# Tuning a nanobody against a Pseudonocardia PIN domain

An aspartate just past the end of a helix is the landmark of this site on a PIN domain-containing protein from Pseudonocardia. Nearby lie the target's N-terminal methionine, a largely hydrophobic loop and several arginines.

Target sequence: MITCDTSVIVAAFARWHEDHLLAARALGRVDALVDHVVVESYSVLTRLPPARRVPPSLVAAFIDRHFPAAIPRLGYPASGEVLNSALPAGISGGSVYDLVVALTAARADATLISLDQRATSTYEAAGVRFELLRPAQR

Starting nanobody: QVQLQESGGGLVQAGGSLRLSCAASGSISSKYYMTWYRQAPGKQREWVATMSSSGNTFYASSVEGRFTLSRDNAKNTVYLQMNSLKPEDTAVYYCNLLQRRRHYWGQGTQVTVSS

Co-folded model of the target and the binder:
């Protein structure tokens, strides 16, 4: 089972994104959606700068078109589970939401695909299997 | 080659219960997902519930609390216990196996819930 984070959804939507073609191709591998990722993708796309801001109805239509009701939806972990993972790992602030995504994918025994290199330390701490669509620079 | 056989569908009154079975035969991987889908007449097929090979379960919000997945590993069979059935649950129920990035489908079993 393969799922993705918000970075993949946003890039697959946004034709102007430098990783658009890579993300759009990667959507074909996605077997399930994380509930938080759906909500966060809506938030990100509807609050872009005015020149690139997406009407809410278009975001909803994109999700329905690419992820119809026929694929599994992975629900939120319990808040206690999130905090029990965050505290020992020193995860705080906005990184807690990356942890929510990682724990959700891990519970499903899914591989998490991502374009977000900044989240990898949180994904490693969560112990989720993940794949960066762009290889690390070396 | 994998084959899926669904059983346990039928006609039941609202508030009643049914147990669906999905028996898998053939080459079953140690890592797989067993999923129930349903399709009512004139509607799109929708996801109902999924069980991973590790035993974790996931449910659509419309069935959570009423439907329960279980399995018998010795028989390679997954069960969907459907309680507190509603007329809205009327559909053909399909079993799906996902392994090695491939989907295998059963033929479906009819569930009809009368008022």

Numbering is sequential along each chain, with no antibody scheme applied. All structures and binding changes here come from computer modelling, and none is measured. Each mutant is built on the running best and compared with it.

## The CDR1 and CDR3 flanks

The first mutant combines K31L in CDR1 with T50S in CDR2. The binder's K31 hydrogen-bonds to the backbone of target D109 and sits near the like-charged target R129, while T50 only grazes target M1 and P72. Here's my read on the pair: probably a large loss in predicted affinity. No reliable binding mode emerges. Leucine cannot replace lysine's side-chain hydrogen bond, which may matter, but the two mutations can't be separated here.

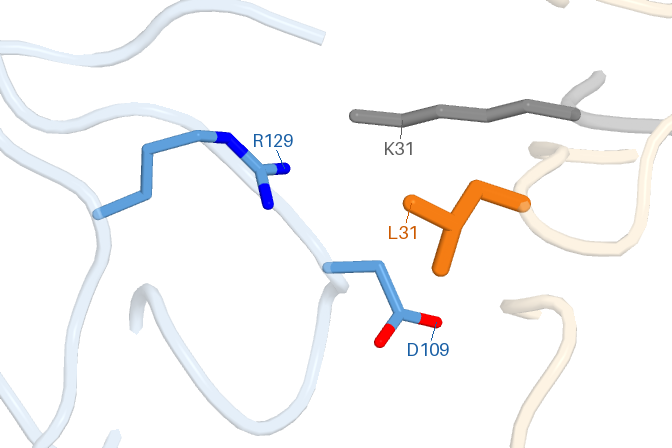
K31L near target D109 and R129, with the old side chain in gray, the new one in orange and target residues in blue. Throughout, dashed lines are the polar contacts of just the one model drawn; a bond that most other predictions lack is treated as absent in the text.

In CDR3, L98F replaces a leucine that rests against target D31. Carrying L98F, the modelled complex appears far less stable than the running best. The nanobody finds no convincing placement, and I suspect the rigid ring is too broad for the space leucine fills.

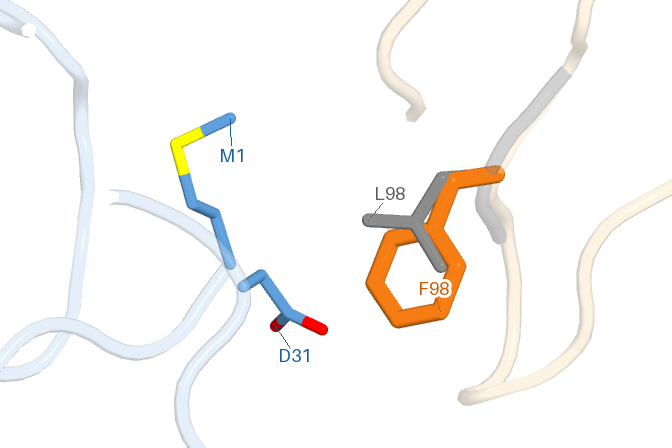
L98F overlaid on the earlier design's pose, with target M1 and D31.

## CDR2 and the end of the helix

N56G removes a binder side chain that hydrogen-bonds to the backbone of target R107. Provided N56G is present, the binder's hold is predicted to loosen. Glycine makes no lasting contact with the target. Helix ends tend to expose backbone carbonyls, and asparagine's amide is probably a useful partner for one.

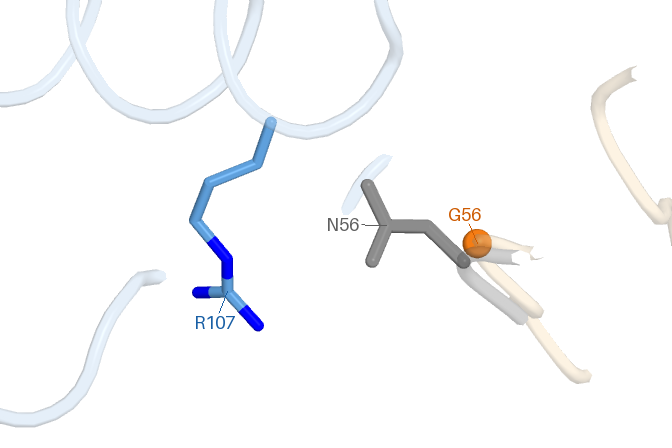
N56G beside target R107.

The next mutant pairs T50S with T57S. The binder's T50 brushes target M1 and P72, and T57 uses its backbone to hydrogen-bond to target R107. The verdict on the pair is improved predicted binding, so both carry forward.

S50 only skims P72, and S57 keeps the backbone bond. The gains are elsewhere: binder S52 now lies against target A108 and D109, and binder S53 adds a backbone hydrogen bond to D109, though binder Y33 loses its bond to A108. Removing a branched threonine may let CDR2 settle differently, but I can't credit either mutation alone. T50S is evidently tolerable in this setting, which casts more suspicion on K31L.

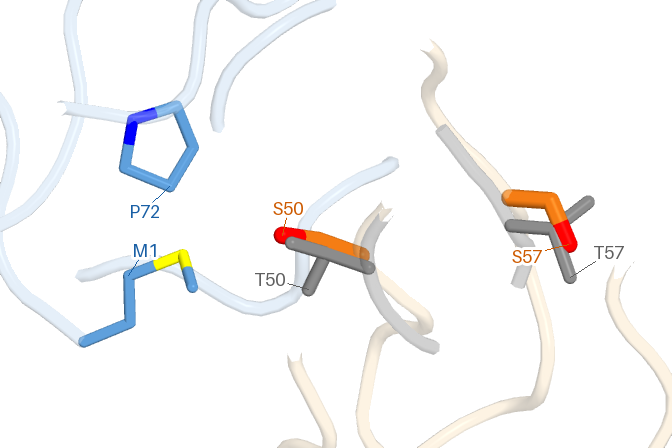
T57S and T50S, with target M1 and P72.

Now take S52W with F58Y. The binder's S52 touches target A108 and hydrogen-bonds to D109, while F58 lies across target L74, R107 and A108. My read is that predicted affinity probably falls a long way. The model can't place this mutant with confidence. Tryptophan could crowd the serine's spot, or tyrosine's hydroxyl could be awkward in a greasy contact.

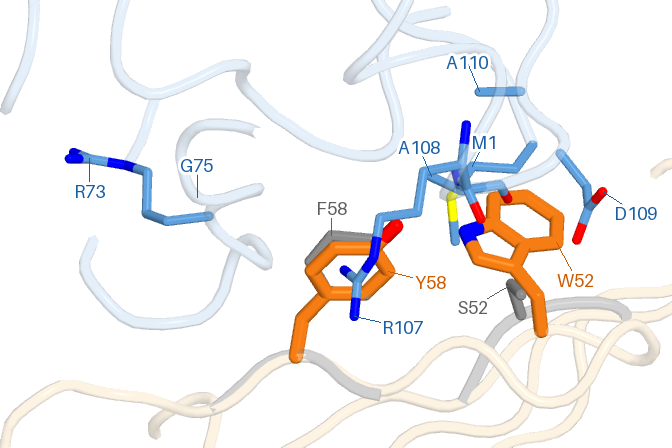
S52W and F58Y overlaid on the earlier pose, with target residues including R107, A108 and D109.

## Around target D109

K31Y changes a binder lysine whose only notable neighbor in the running best is target R129, another positive charge. With K31Y, the predicted complex appears much less stable, and no dependable pose remains. You might expect removing a like charge to help, so the contacts don't explain this. Both mutants lacking K31 fare badly, perhaps because a flexible, charged side chain suits the polar edge near D109.

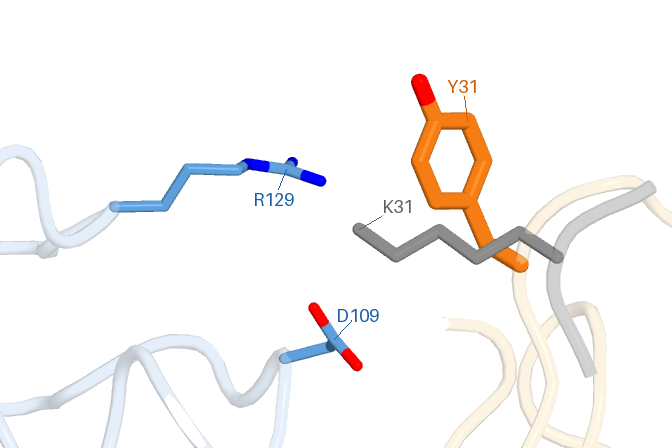
K31Y overlaid on the earlier pose, with target D109 and R129.

Y33F comes together with S52E. The binder's Y33 leans on target M1 and D109 and hydrogen-bonds to the D109 backbone, while S52 contacts A108 and bonds to D109. With both present, the hold is expected to loosen sharply. Again there is no trustworthy pose. Phenylalanine lacks the hydroxyl, and glutamate brings extra length and negative charge next to an aspartate, so either could be responsible.

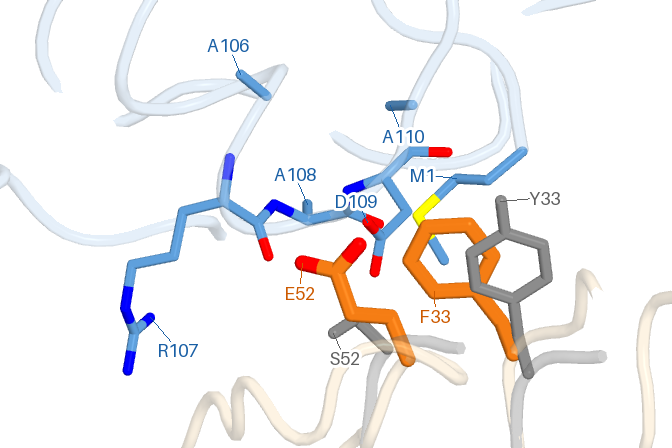
Y33F and S52E overlaid on the earlier pose, with target residues including M1, A108 and D109.

S54G alters a binder serine that hydrogen-bonds to target D109 through both backbone and side chain. The computed verdict is greatly reduced binding. G54 hardly reaches D109. On the binder, S53 and S57 also lose their backbone bonds and S52 leaves A108, although Y33 regains its bond to A108. My inference is that glycine both removes a contact and makes the turn floppier, unsettling its neighbors.

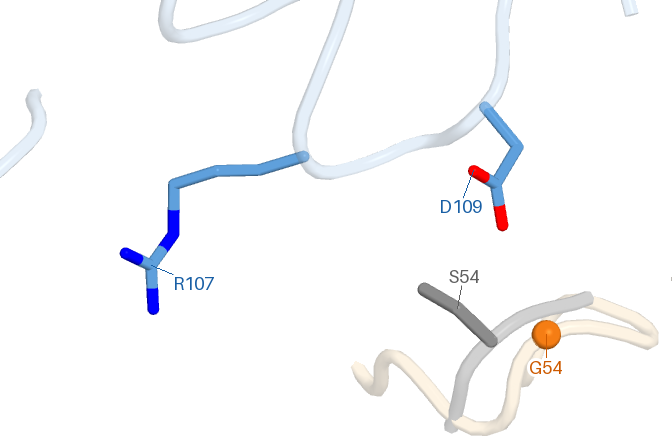
S54G with target R107 and D109.

## The patch around target M1 and L74

S50L replaces a binder serine that makes only glancing contact with target P72. Here's my read on S50L: probably a gain in predicted affinity, and it joins the running best. L50 now nestles against target M1. Leucine likely spans a gap that serine and threonine leave open, burying hydrophobic surface against the methionine.

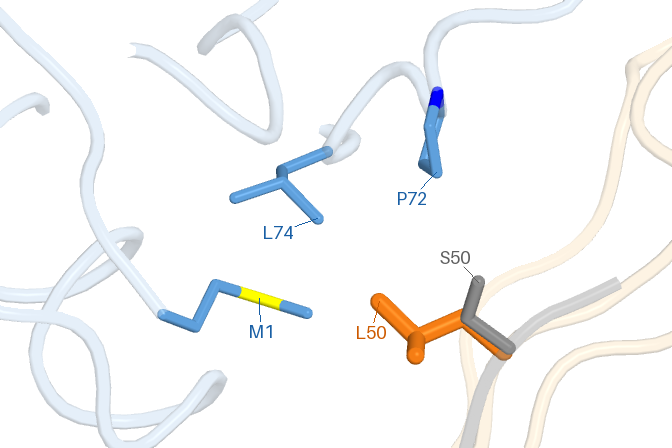
S50L with target M1, P72 and L74.

F58K swaps out the binder ring that covers target L74, R107 and A108. Carrying F58K, the modelled complex appears far less stable than the running best. No credible docked arrangement is found. Lysine probably costs twice, giving up a flat hydrophobic face and placing a positive charge near R107.

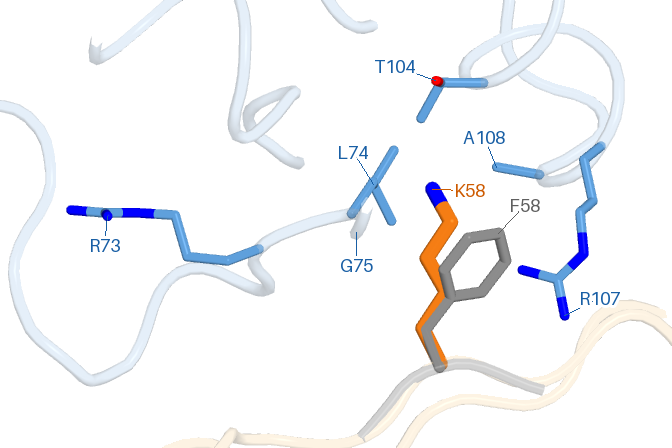
F58K overlaid on the earlier pose, with target residues including L74, R107 and A108.

S52A and L98I arrive together. The binder's S52 touches target A108 and hydrogen-bonds to D109, and L98 now rests on target M1. Provided both are present, the predicted hold loosens. A52 still touches A108 and D109 but cannot make the side-chain bond, and I98 only brushes M1. Binder S57 loses its bond to R107, and binder R101 moves away from the like-charged target R29. The missing hydroxyl and isoleucine's different branching are both plausible causes.

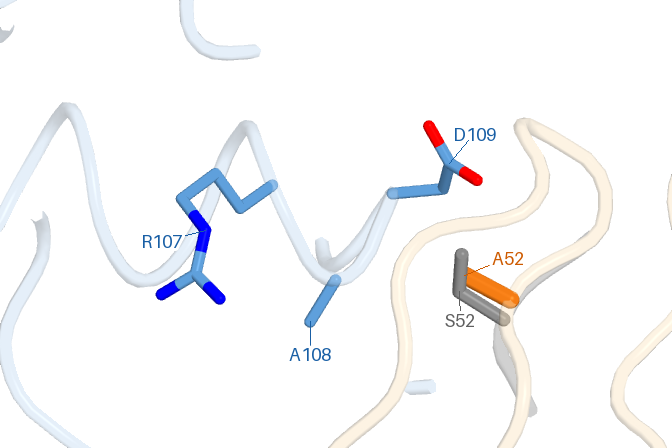
S52A with target R107, A108 and D109.

## The CDR2 turn

S57N changes a binder residue that reaches target R107 through a backbone hydrogen bond. The verdict is essentially unchanged predicted binding, so S57 stays. N57 scarcely contacts R107, while a backbone-to-backbone bond appears between binder R45 and target A70. The two may offset each other, or position 57 may simply contribute little directly.

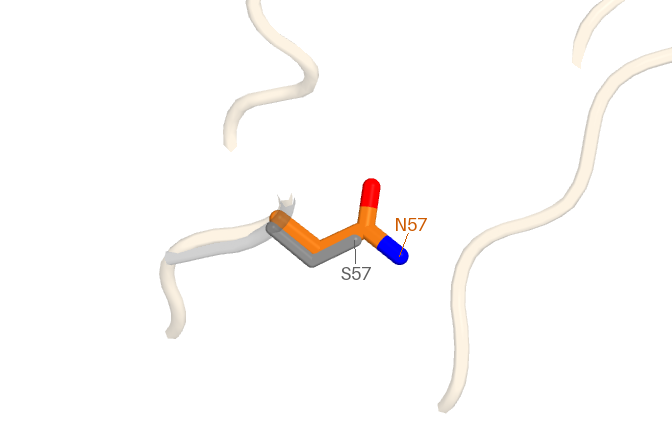
S57N, with no target residue close enough to be drawn.

S52Y, made on its own, replaces the binder serine that touches target A108 and bonds to D109. I read this one as a probable steep drop in predicted affinity. Y52 still contacts both residues and even hydrogen-bonds to D109. However, binder S53 loses its backbone bond to D109, Y33 trades packing on D109 for a bond to A108, and K31 shifts away from target R129. The ring seems to wedge its neighbors out of place, which would also fit the earlier mutants carrying tryptophan or glutamate here.

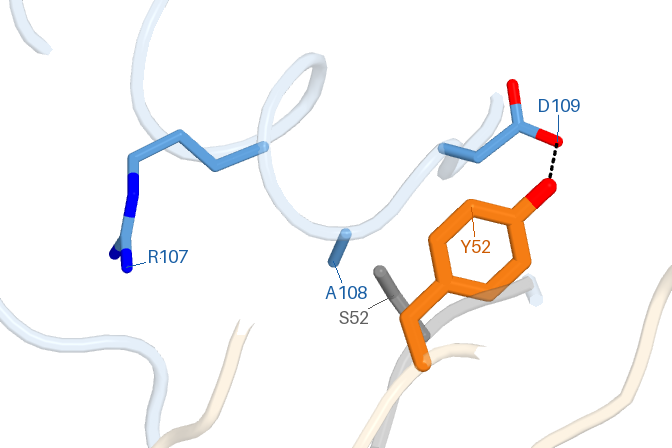
S52Y with target R107, A108 and D109.

N56K replaces the binder asparagine that lies against target R107 and bonds to its backbone. With N56K, the complex is predicted to be much less stable, and its geometry becomes uncertain. Lysine can donate hydrogen bonds, but it is longer and brings positive charge toward an arginine. Taken with N56G, this suggests a need for a short, neutral donor.

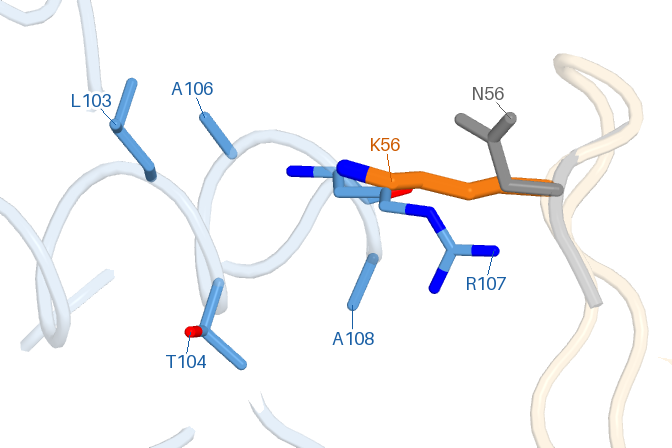
N56K overlaid on the earlier pose, with target residues including T104, R107 and A108.

S54D puts an acid in place of the binder serine with two hydrogen bonds to target D109. With S54D present, the binder's grip is expected to hold about level, and S54 is kept. D54 sits against D109 despite their like charges. Binder S52 and S53 lose bonds to D109, and binder W47 loses contact with target A70. In exchange, binder K31 forms a salt bridge with D109 and binder Y37 bonds to the A70 backbone. These gains probably compensate, and aspartate may support the turn better than glycine does.

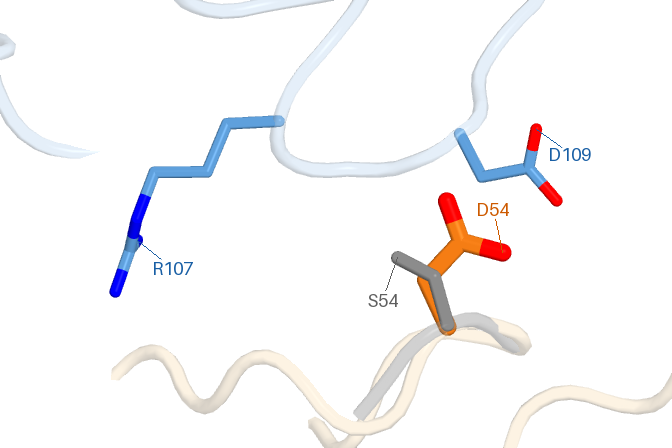
S54D with target R107 and D109.

## Either side of target M1

Y33W changes the binder tyrosine that lies on target M1 and D109 and hydrogen-bonds to the D109 backbone. The verdict on Y33W is improved binding in the model, and it becomes part of the running best. W33 keeps both packing contacts and bonds to the backbone of target A108 instead, while binder W47 loses contact with target A70. The indole likely covers more surface while still offering a donor through its NH.

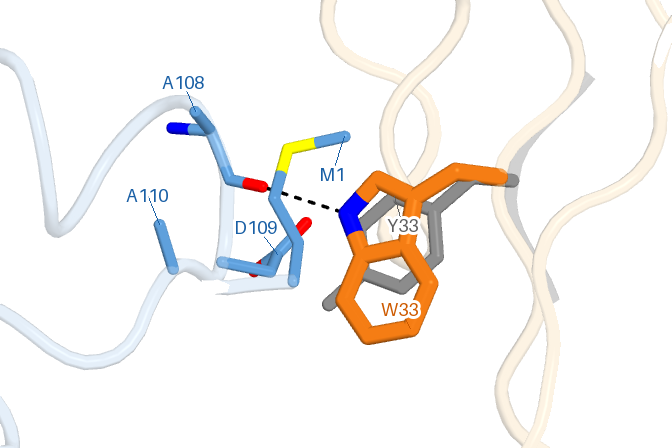
Y33W with target M1, A108, D109 and A110.

L98M replaces the binder leucine that touches both target M1 and D31. Here's my read: probably no real difference in predicted affinity, so L98 stays. M98 keeps only the D31 contact, and binder W47 regains target A70 while letting go of I71. Flexible methionine presumably adapts to a space that phenylalanine does not suit.

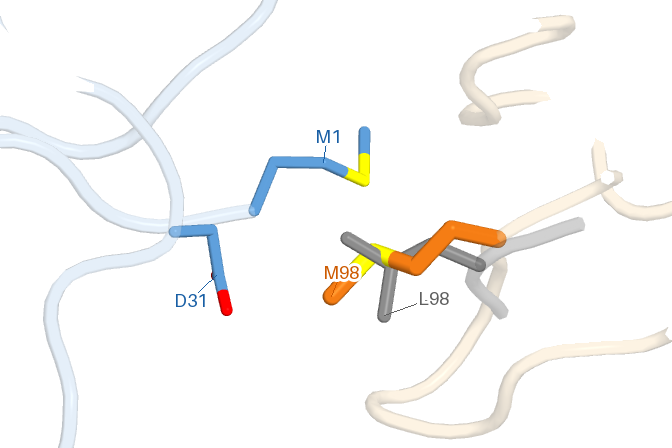
L98M with target M1 and D31.

## What this target wants from a binder

The best design overall carries Y33W, T50L (by way of serine) and T57S. It has a confidently modelled interface and is predicted to bind far better than the starting nanobody.

Final nanobody: QVQLQESGGGLVQAGGSLRLSCAASGSISSKYWMTWYRQAPGKQREWVALMSSSGNSFYASSVEGRFTLSRDNAKNTVYLQMNSLKPEDTAVYYCNLLQRRRHYWGQGTQVTVSS

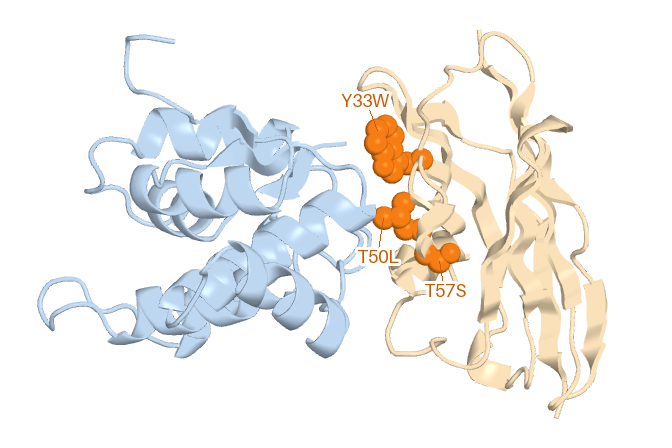
The final complex, with the target in pale blue, the binder in pale orange and side chains that differ from the start as orange spheres.

The predictions favor small polar side chains around target R107, A108 and D109. Binder S52, S53 and S54 all hydrogen-bond to D109, and N56 bonds to the R107 backbone. Position 57 is more forgiving, taking serine or asparagine about equally.

Beside that polar cluster, they favor hydrophobic cover. Binder W33, L50 and L98 surround target M1, with W33 also donating a backbone-directed hydrogen bond and methionine an acceptable substitute at 98. Binder F58 covers target L74, R107 and A108. The binder's framework residues Y37, E46 and W47 hold the target loop from A69 to R73, though no mutant tests them.

On the binder, the predictions argue against bulk at 52, phenylalanine at 98, glycine at 54 or 56, and lysine at 56 or 58 near target R107. They also favor keeping K31, even though its position beside target R129 looks unpromising.